# Reading a nanobody interface on a YgjP-like protein

A phenylalanine on a helix, set among leucines, an isoleucine and two tyrosines, marks the site studied here. A lysine sits at one end of this greasy patch and a short loop lies beside it. The target is a bacterial YgjP-like metallopeptidase domain-containing protein, and the binder was a 119-residue nanobody.

Target sequence: MKQEVKTTKQHFKRWTDDEEMRWSVQQWATRMGVKIPNIRFQMMENQWGTMTPSGWLALDPMLLTMPKELGEYVIVHELTHLLAPNHGKIFKLFLYAYMPDWEEREQKLQGYSTPRA

Starting nanobody: QVQLVESGGGLVQAGGSLRLSCAASGSISSRFLMGWYRQAPGKQRELVAAILYNGITDYADSVKGRFTISRDNAKNTVYLQMNSLKPGDTAVYYCNLISWGVTSINEYWGQGTQVTVSS

Modelled complex:
């Protein structure tokens, strides 16, 4: 049985499918001037995405059910690891440069938990 | 390929000022981050200030309001204006360049310039 999480908030953009998210990864990588990573969708317990040393971007498919801006934040966050591996000041400088509202999106994302956890 | 040449270090009394310069030789990508790091004896190297290719800057909390990073695009040179210097600012200051594109990311370091602030 399929079950959609409905939100009461109007005008939040939503993902249509996983191909739209793959396109968004390509667009963000191009904007940031980094290599477009290979993408896999993978359910994860304690994180929404990760970048492997081999250049794979793993994304939790639950992101597809959330407001688009949260998946975009996860994408930009993980692509930023290609520029700055640590979450120090340089990492945050890059995040701010490409996504000035990143802190707001992170806070909203923290309000979600995976149903399998 | 790319060399970074620092200048402007020296000995100064507390409360004084110095201006560091870092010139990048060679061709660099249109996407880059330039900055200054410092390392005092027995301490780890720490970021002091950085400037991104689009002009966005960041500073260590300990230098905000006293230090200013700026850039001369025509000369591929960054500057660090250091005002109201304190003995705790004594360190070797290193210029750093990160330059990237779709095929690679390259990091370059200068050899460092000594800044000594006497009390």
């Amino acid at each position: 049985m399929k079950q959609e999480v409905k939100t009461t908030k109007q005008h939040f953009k939503r993902w249509t499918d996983d191909e739209e998210m793959r396109w968004s990864v390509q667009q963000w990588a191009t904007r940031m001037g980094v290599k477009i990573p290979n993408i896999r969708f993978q359910m994860m317990e304690n994180q929404w995405g990760t970048m492997t040393p081999s250049g794979w971007l793993a994304l939790d498919p639950m992101l597809l059910t959330m407001p688009k801006e949260l998946g975009e934040y996860v994408i930009v966050h993980e692509l930023t690891h290609l520029l700055a591996p640590n979450h120090g000041k340089i990492f945050k400088l890059f995040l701010y440069a490409y996504m000035p509202d990143w802190e707001e999106r992170e806070q909203k994302l923290q309000g979600y938990s995976t149903p399998r956890a | 390929q790319v060399q970074l040449v620092e200048s402007g270090g020296g000995l100064v009394q507390a409360g004084g000022s110095l201006r560091l310069s870092c010139a990048a030789s060679g061709s660099i990508s249109s996407r880059f981050l330039m900055g200054w790091y410092r390392q005092a004896p027995g301490k780890q190297r720490e970021l002091v200030a950085a400037i991104l290719y689009n002009g966005i800057t960041d500073y260590a909390d300990s230098v905000k309001g006293r230090f200013t990073i700026s850039r001369d695009n025509a000369k591929n040179t960054v500057y660090l204006q250091m005002n109201s210097l304190k003995p705790g600012d004594t360190a070797v200051y290193y210029c750093n360049l990160i330059s990237w594109g779709v095929t690679s990311i390259n990091e370059y370091w200068g050899q460092g310039t000594q800044v000594t602030v006497s009390s």

All structures and outcomes below were computed, with predicted complexes assessed at their interface, and none was measured. Residues are numbered sequentially along each chain, without an antibody numbering scheme.

In the starting model, the nanobody's L33, L52 and W100 surrounded the target's F94. Binder Y53 hydrogen-bonded to target Y98, and binder D58 formed a salt bridge with target K89. The nanobody's R31 and W100 also hydrogen-bonded to the backbone of target R31 and M32, respectively. Each step mutated the running best, initially this design, and was compared with it.

## 1. L52K and D58F

Introducing L52K and D58F together in CDR2 sharply reduced predicted binding. L52 had rested on target F94, while D58 had paired with target K89 and lain against L93. The variant had no reliable pose. A charge beside an aromatic ring and a lost salt bridge were both plausible costs, but this step could not separate them.

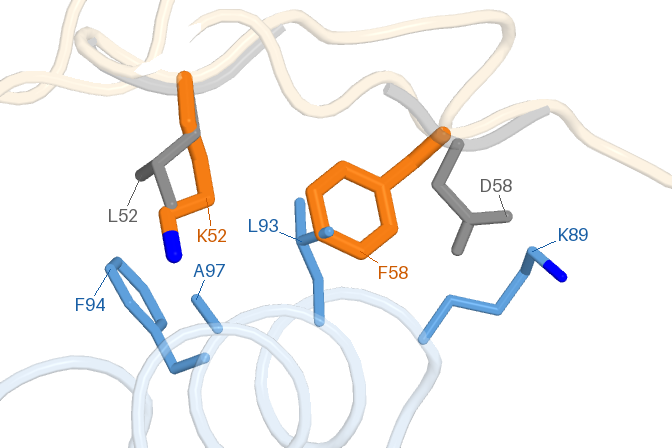
L52K and D58F laid onto the earlier pose near target K89, L93, F94 and A97, with old side chains gray, new ones orange and target residues blue. Dashes in these pictures mark polar contacts in a single prediction; the discussion ignores those that don't recur across predictions.

## 2. L52H

With L52H alone, predicted binding was greatly reduced. The leucine's contact with target F94 gave way to a complex that could not be modelled confidently. Histidine is flat and polar, so it probably made a poor substitute for an aliphatic side chain on this nonpolar surface.

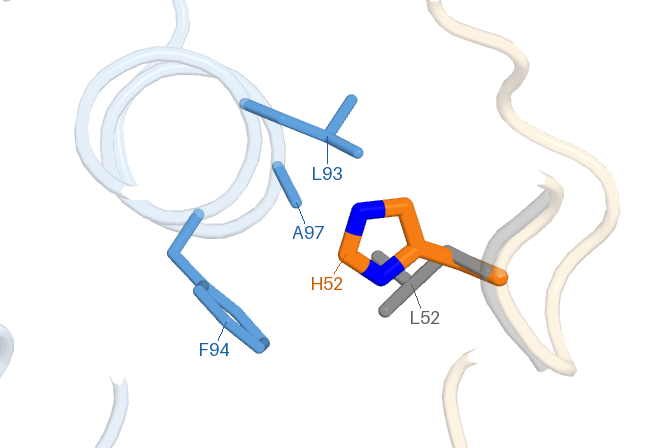
L52H laid onto the earlier pose, beside target L93, F94 and A97.

## 3. L33V

The CDR1 mutation L33V strongly reduced predicted binding. L33 had touched three target residues, I90, L93 and F94, and with valine no dependable pose emerged. Valine is one carbon shorter and branches nearer the backbone, so it may have failed to fill that space.

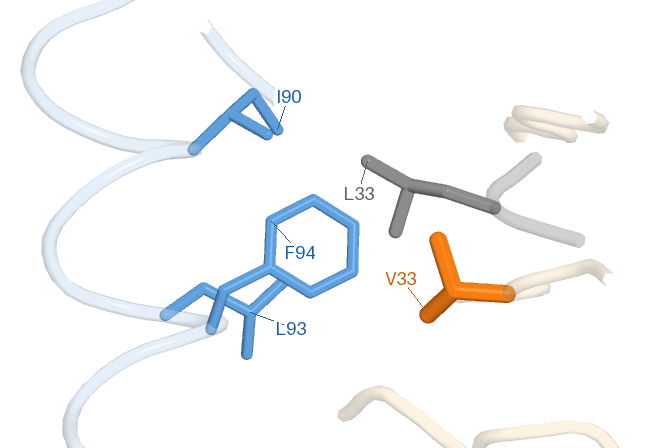
L33V with target I90, L93 and F94.

## 4. L52V

Shortening the CDR2 leucine through L52V reduced predicted binding by a wide margin. Where leucine had met target F94, valine left the binder's placement uncertain. Since valine is also nonpolar, the position seemed to require leucine's reach and shape as well as its hydrophobicity.

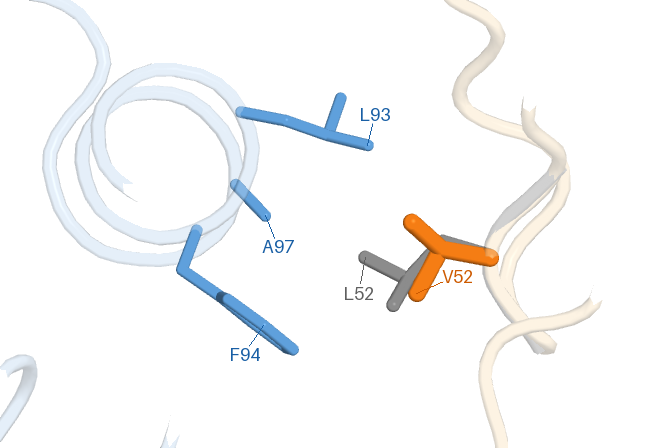
L52V laid onto the earlier pose, facing target L93, F94 and A97.

## 5. I56M

After I56M, also in CDR2, predicted binding was essentially unchanged. Isoleucine had lain against target Y96 and A97, and methionine kept both contacts while extending to L93. The position evidently accepted either nonpolar side chain, but the extra contact brought no clear benefit, and I56 stayed.

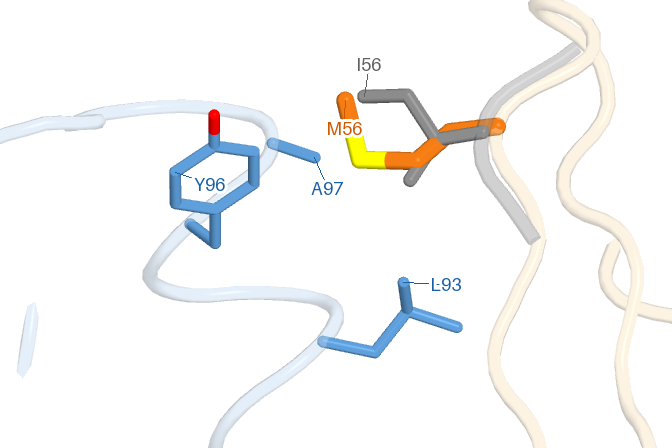
I56M alongside target L93, Y96 and A97.

## 6. G101K

Placing a lysine in CDR3 with G101K left predicted binding much reduced. Glycine had only grazed G33 and V34 in the target's loop, and the variant could not be placed with confidence. A long, positive side chain may have been unwelcome near target K35, though the sparse contacts did not establish a cause.

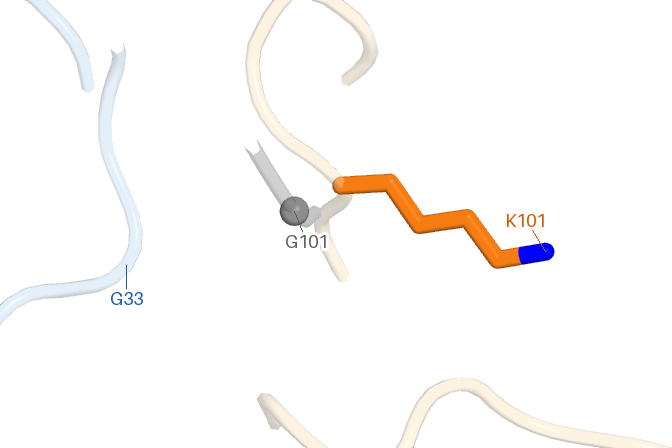
G101K next to target G33.

## 7. L52I and T103E

Predicted binding was heavily reduced when L52I in CDR2 was combined with T103E in CDR3. L52 had contacted target F94, whereas T103 had no consistent partner, and the double mutant gave no trustworthy pose. Isoleucine branches near the backbone as valine does, which made it a suspect, but the new glutamate could also have contributed.

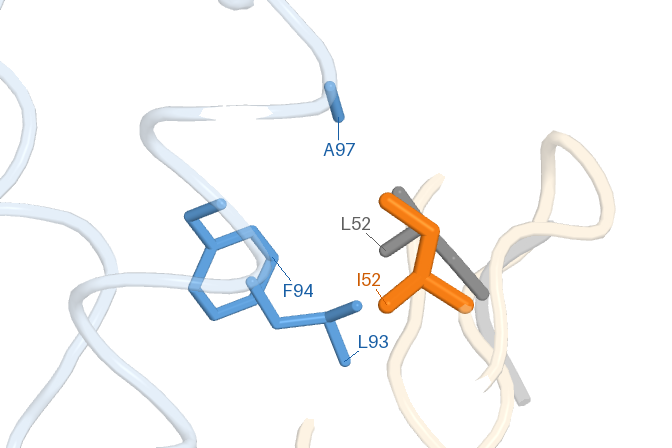
L52I near target L93, F94 and A97.

## 8. Y53M

The CDR2 substitution Y53M produced a large reduction in predicted binding. Tyrosine had hydrogen-bonded to target Y98, and without it the model settled on no convincing arrangement. Methionine has neither the hydroxyl nor the ring, and either loss might have mattered.

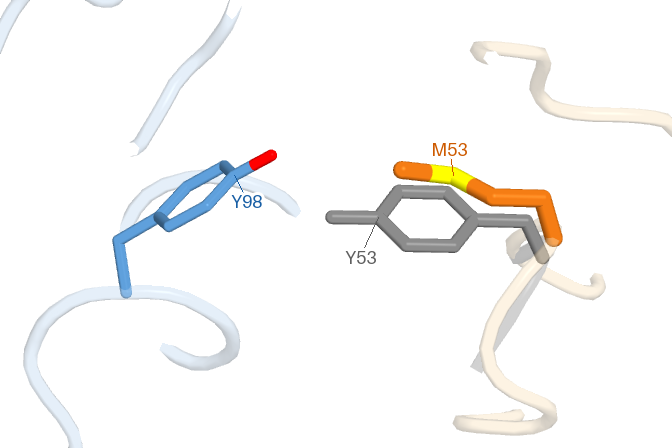
Y53M opposite target Y98.

## 9. G101T and V102P

Two adjacent CDR3 mutations, G101T and V102P, improved predicted binding. Glycine had brushed target G33 and V34, and threonine brushed only G33. Proline kept valine's light contact with G33, V34 and K35, while the binder's R31 stopped packing against target G33.

These contacts did not explain the gain. Removing a glycine and adding a proline both restrict a backbone, so the pair may have steadied CDR3, although neither could be credited alone. Both mutations entered the running best.

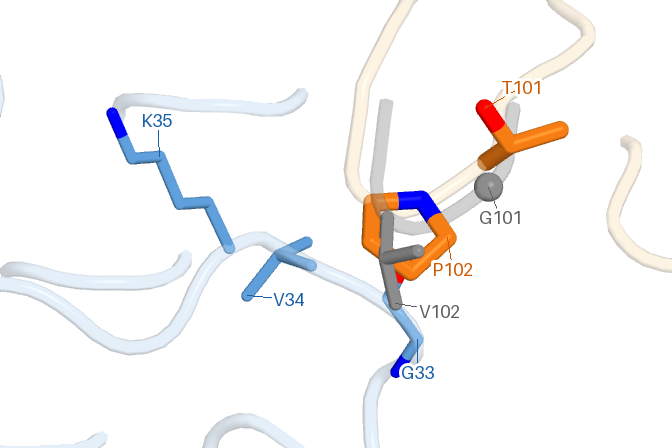
G101T and V102P beside target G33, V34 and K35.

## 10. D58G

Removing a CDR2 side chain with D58G greatly reduced predicted binding. The salt bridge to target K89 and the packing on L93 both disappeared, leaving glycine in faint contact with Y96. Binder R31 regained its contact with target G33, evidently without compensating. Position 58 appeared to contribute through its charge, its packing or both.

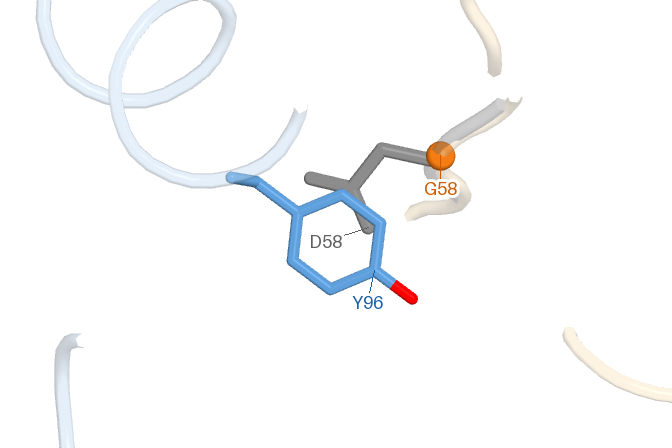
D58G near target Y96, with the old binder laid onto the new pose.

## 11. L33S and L52I

The combination of L33S in CDR1 and L52I in CDR2 reduced predicted binding severely. The two leucines had together covered target I90, L93 and F94, and no credible pose remained after their replacement. Small, polar serine seemed ill-suited to that patch, but its effect could not be disentangled from the isoleucine's.

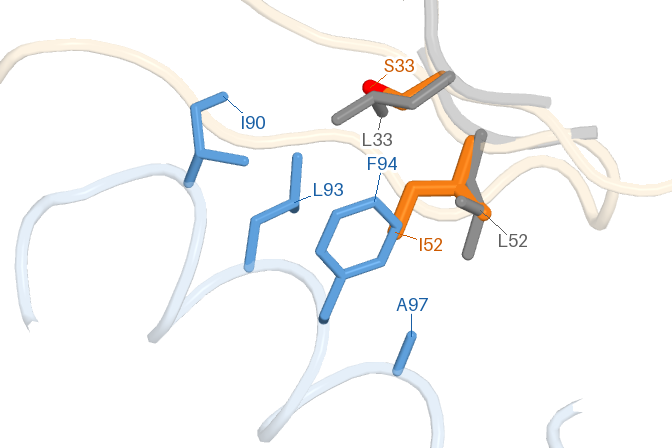
L33S and L52I with target I90, L93, F94 and A97.

## 12. D58E

Lengthening the CDR2 acid by one carbon, D58E, improved predicted binding. Aspartate had formed the salt bridge to target K89 itself. Glutamate instead packed against K89 and L93, and the binder's framework residue D61 took up a salt bridge with K89.

The longer side chain probably supplied more packing while keeping negative charge near the lysine. Thus a mutation could alter contacts beyond its own position. E58 joined T101 and P102 in the running best.

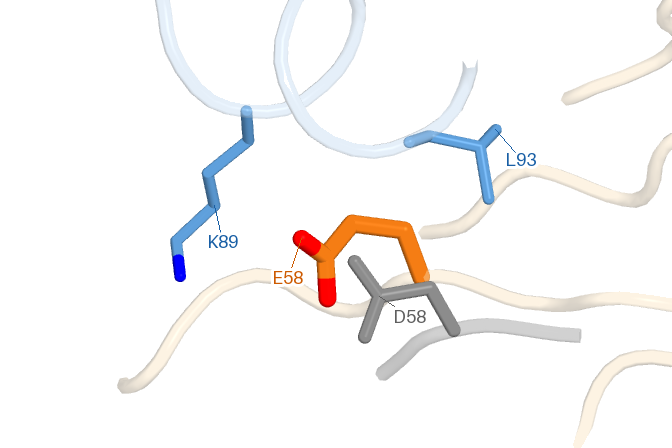
D58E against target K89 and L93.

## 13. N54Q

Predicted binding was about the same following N54Q in CDR2. Asparagine had skimmed target A97, and glutamine skimmed both A97 and Y98. Binder R31 also picked up packing on target M32 and G33. These peripheral contacts apparently added little, and N54 was retained.

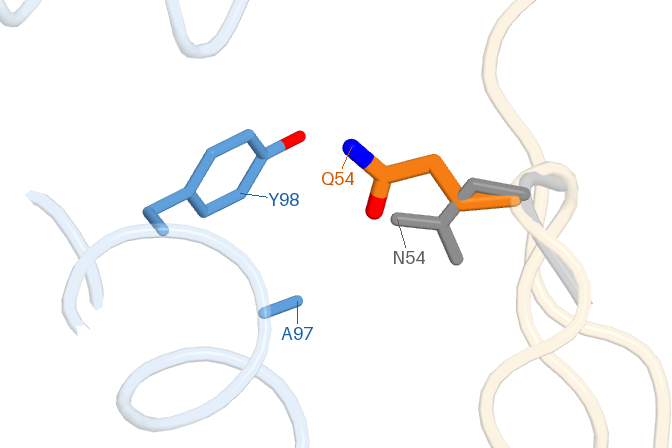
N54Q close to target A97 and Y98.

## 14. I98L

Exchanging one isomer for another in CDR3, I98L, improved predicted binding. Isoleucine had rested on target P85, whereas leucine reached L83 and F94, the residues also contacted by binder W100. Moving the branch one carbon outward seemed to direct the same nonpolar bulk into the main hydrophobic cluster. L98 was carried forward.

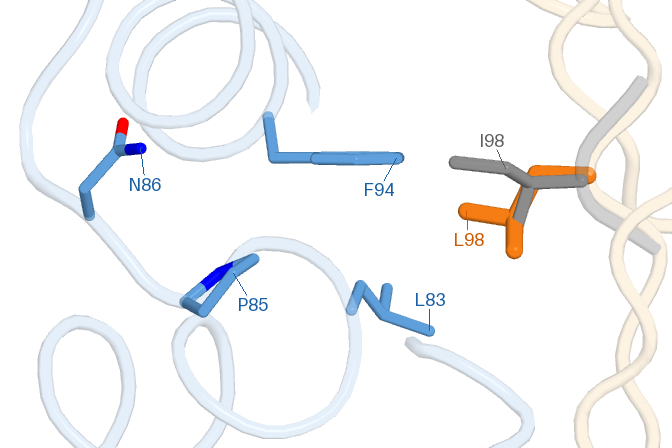
I98L among target L83, P85, N86 and F94.

## 15. Y53H and E58P

Together, the CDR2 mutations Y53H and E58P reduced predicted binding substantially. Histidine only grazed target Y98, to which tyrosine had hydrogen-bonded. Proline kept the glutamate's contact with target L93 but lost K89. Both positions had already proved sensitive to single mutations, so either change could have caused the decline.

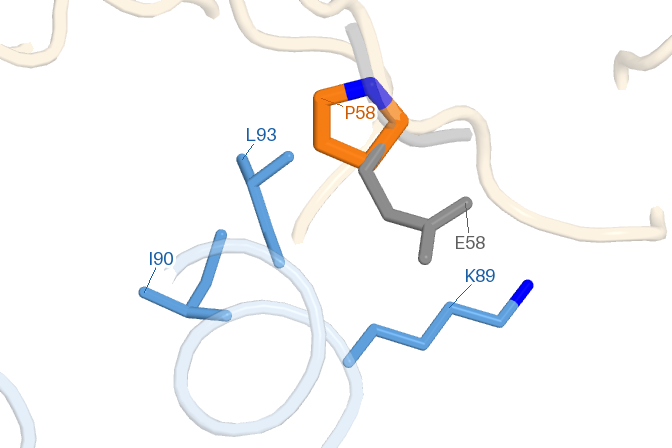
E58P near target K89, I90 and L93.

## 16. L33F and Y59S

Pairing L33F in CDR1 with Y59S in CDR2 left predicted binding far below the running best. L33 had by then been touching target I90 and F94, and phenylalanine added L93. Serine, like the tyrosine before it, made only slight contact with target K89.

Elsewhere, binder L47 lost its packing on target K89, and binder I105 lost target L82. The larger ring may have shifted the nanobody, or removing Y59 may have loosened its support.

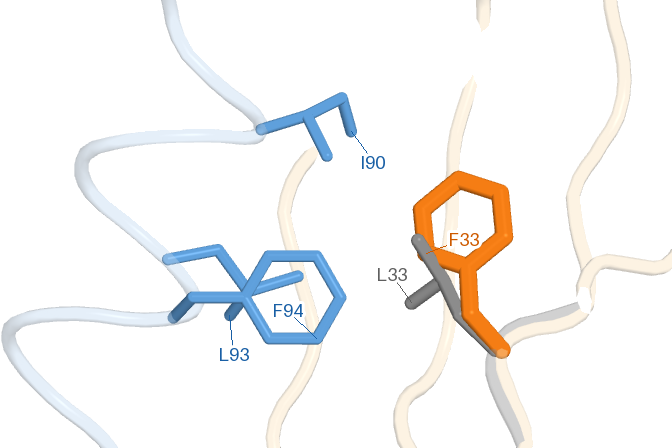
L33F against target I90, L93 and F94.

## 17. A50Y and L52M

Enlarging the CDR2 surface with A50Y and L52M greatly reduced predicted binding. Alanine had lightly touched target I90 and L93, and tyrosine packed on I90. Methionine kept leucine's contact with target F94 and added A97 and Y98.

Binder R31 gained target G33, but binder L47 lost target K89 and binder I56 lost target L93. Added bulk may have displaced neighbouring contacts, though neither mutation was tested alone.

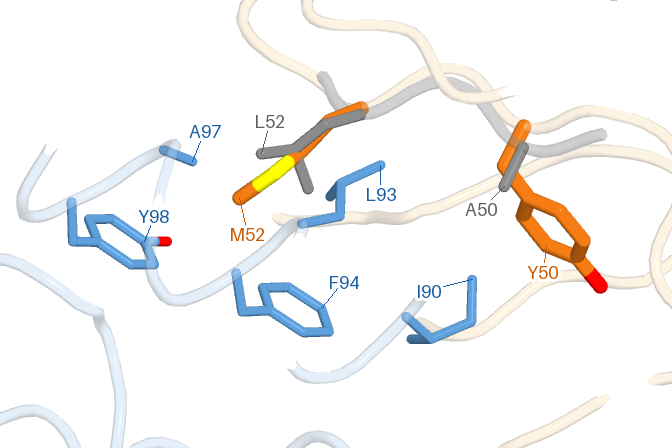
A50Y and L52M with target I90, L93, F94, A97 and Y98.

## The resulting design

The best design overall came from step 14 and carried D58E, I98L, G101T and V102P. Its predicted binding was greatly improved over the start, and its interface was modelled with confidence.

Final nanobody: QVQLVESGGGLVQAGGSLRLSCAASGSISSRFLMGWYRQAPGKQRELVAAILYNGITEYADSVKGRFTISRDNAKNTVYLQMNSLKPGDTAVYYCNLLSWTPTSINEYWGQGTQVTVSS

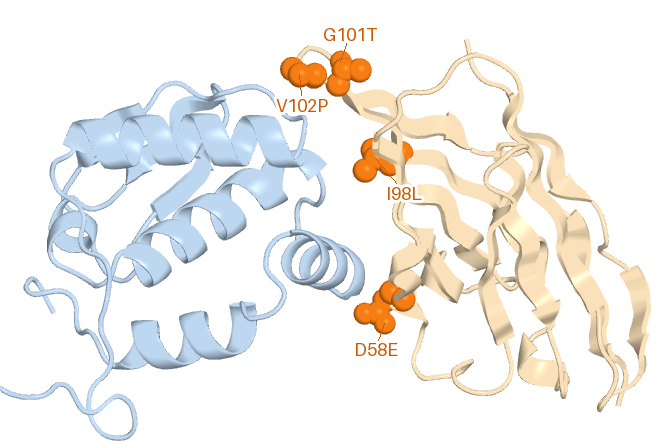
The final complex, with the target pale blue, the binder pale orange and the side chains that differ from the start shown as orange spheres.

## What this target wants from a binder

The predictions favored closely fitted nonpolar side chains around target F94, supplied by the binder's L33, L52, L98 and W100. Every variant that replaced L33 or L52 fared much worse, although several carried a second mutation. At position 98, leucine was preferred to isoleucine. W100 was never varied, but it retained its hydrogen bond to the backbone of target M32.

Around that core, the models favored binder Y53 for its hydrogen bond to target Y98, and an acid at position 58, preferably glutamate, with binder D61 pairing with target K89. Beside the target's loop, they preferred the binder's T101 and P102 as a pair. Binder position 56 accepted isoleucine or methionine, and position 54 asparagine or glutamine.

The predictions argued against shortening the core leucines, putting polar groups in their place, stripping the side chain from position 58 or placing lysine at 101. Variants with added bulk in the core made new contacts yet fared worse, which suggested that fit mattered more than simply touching more of the target.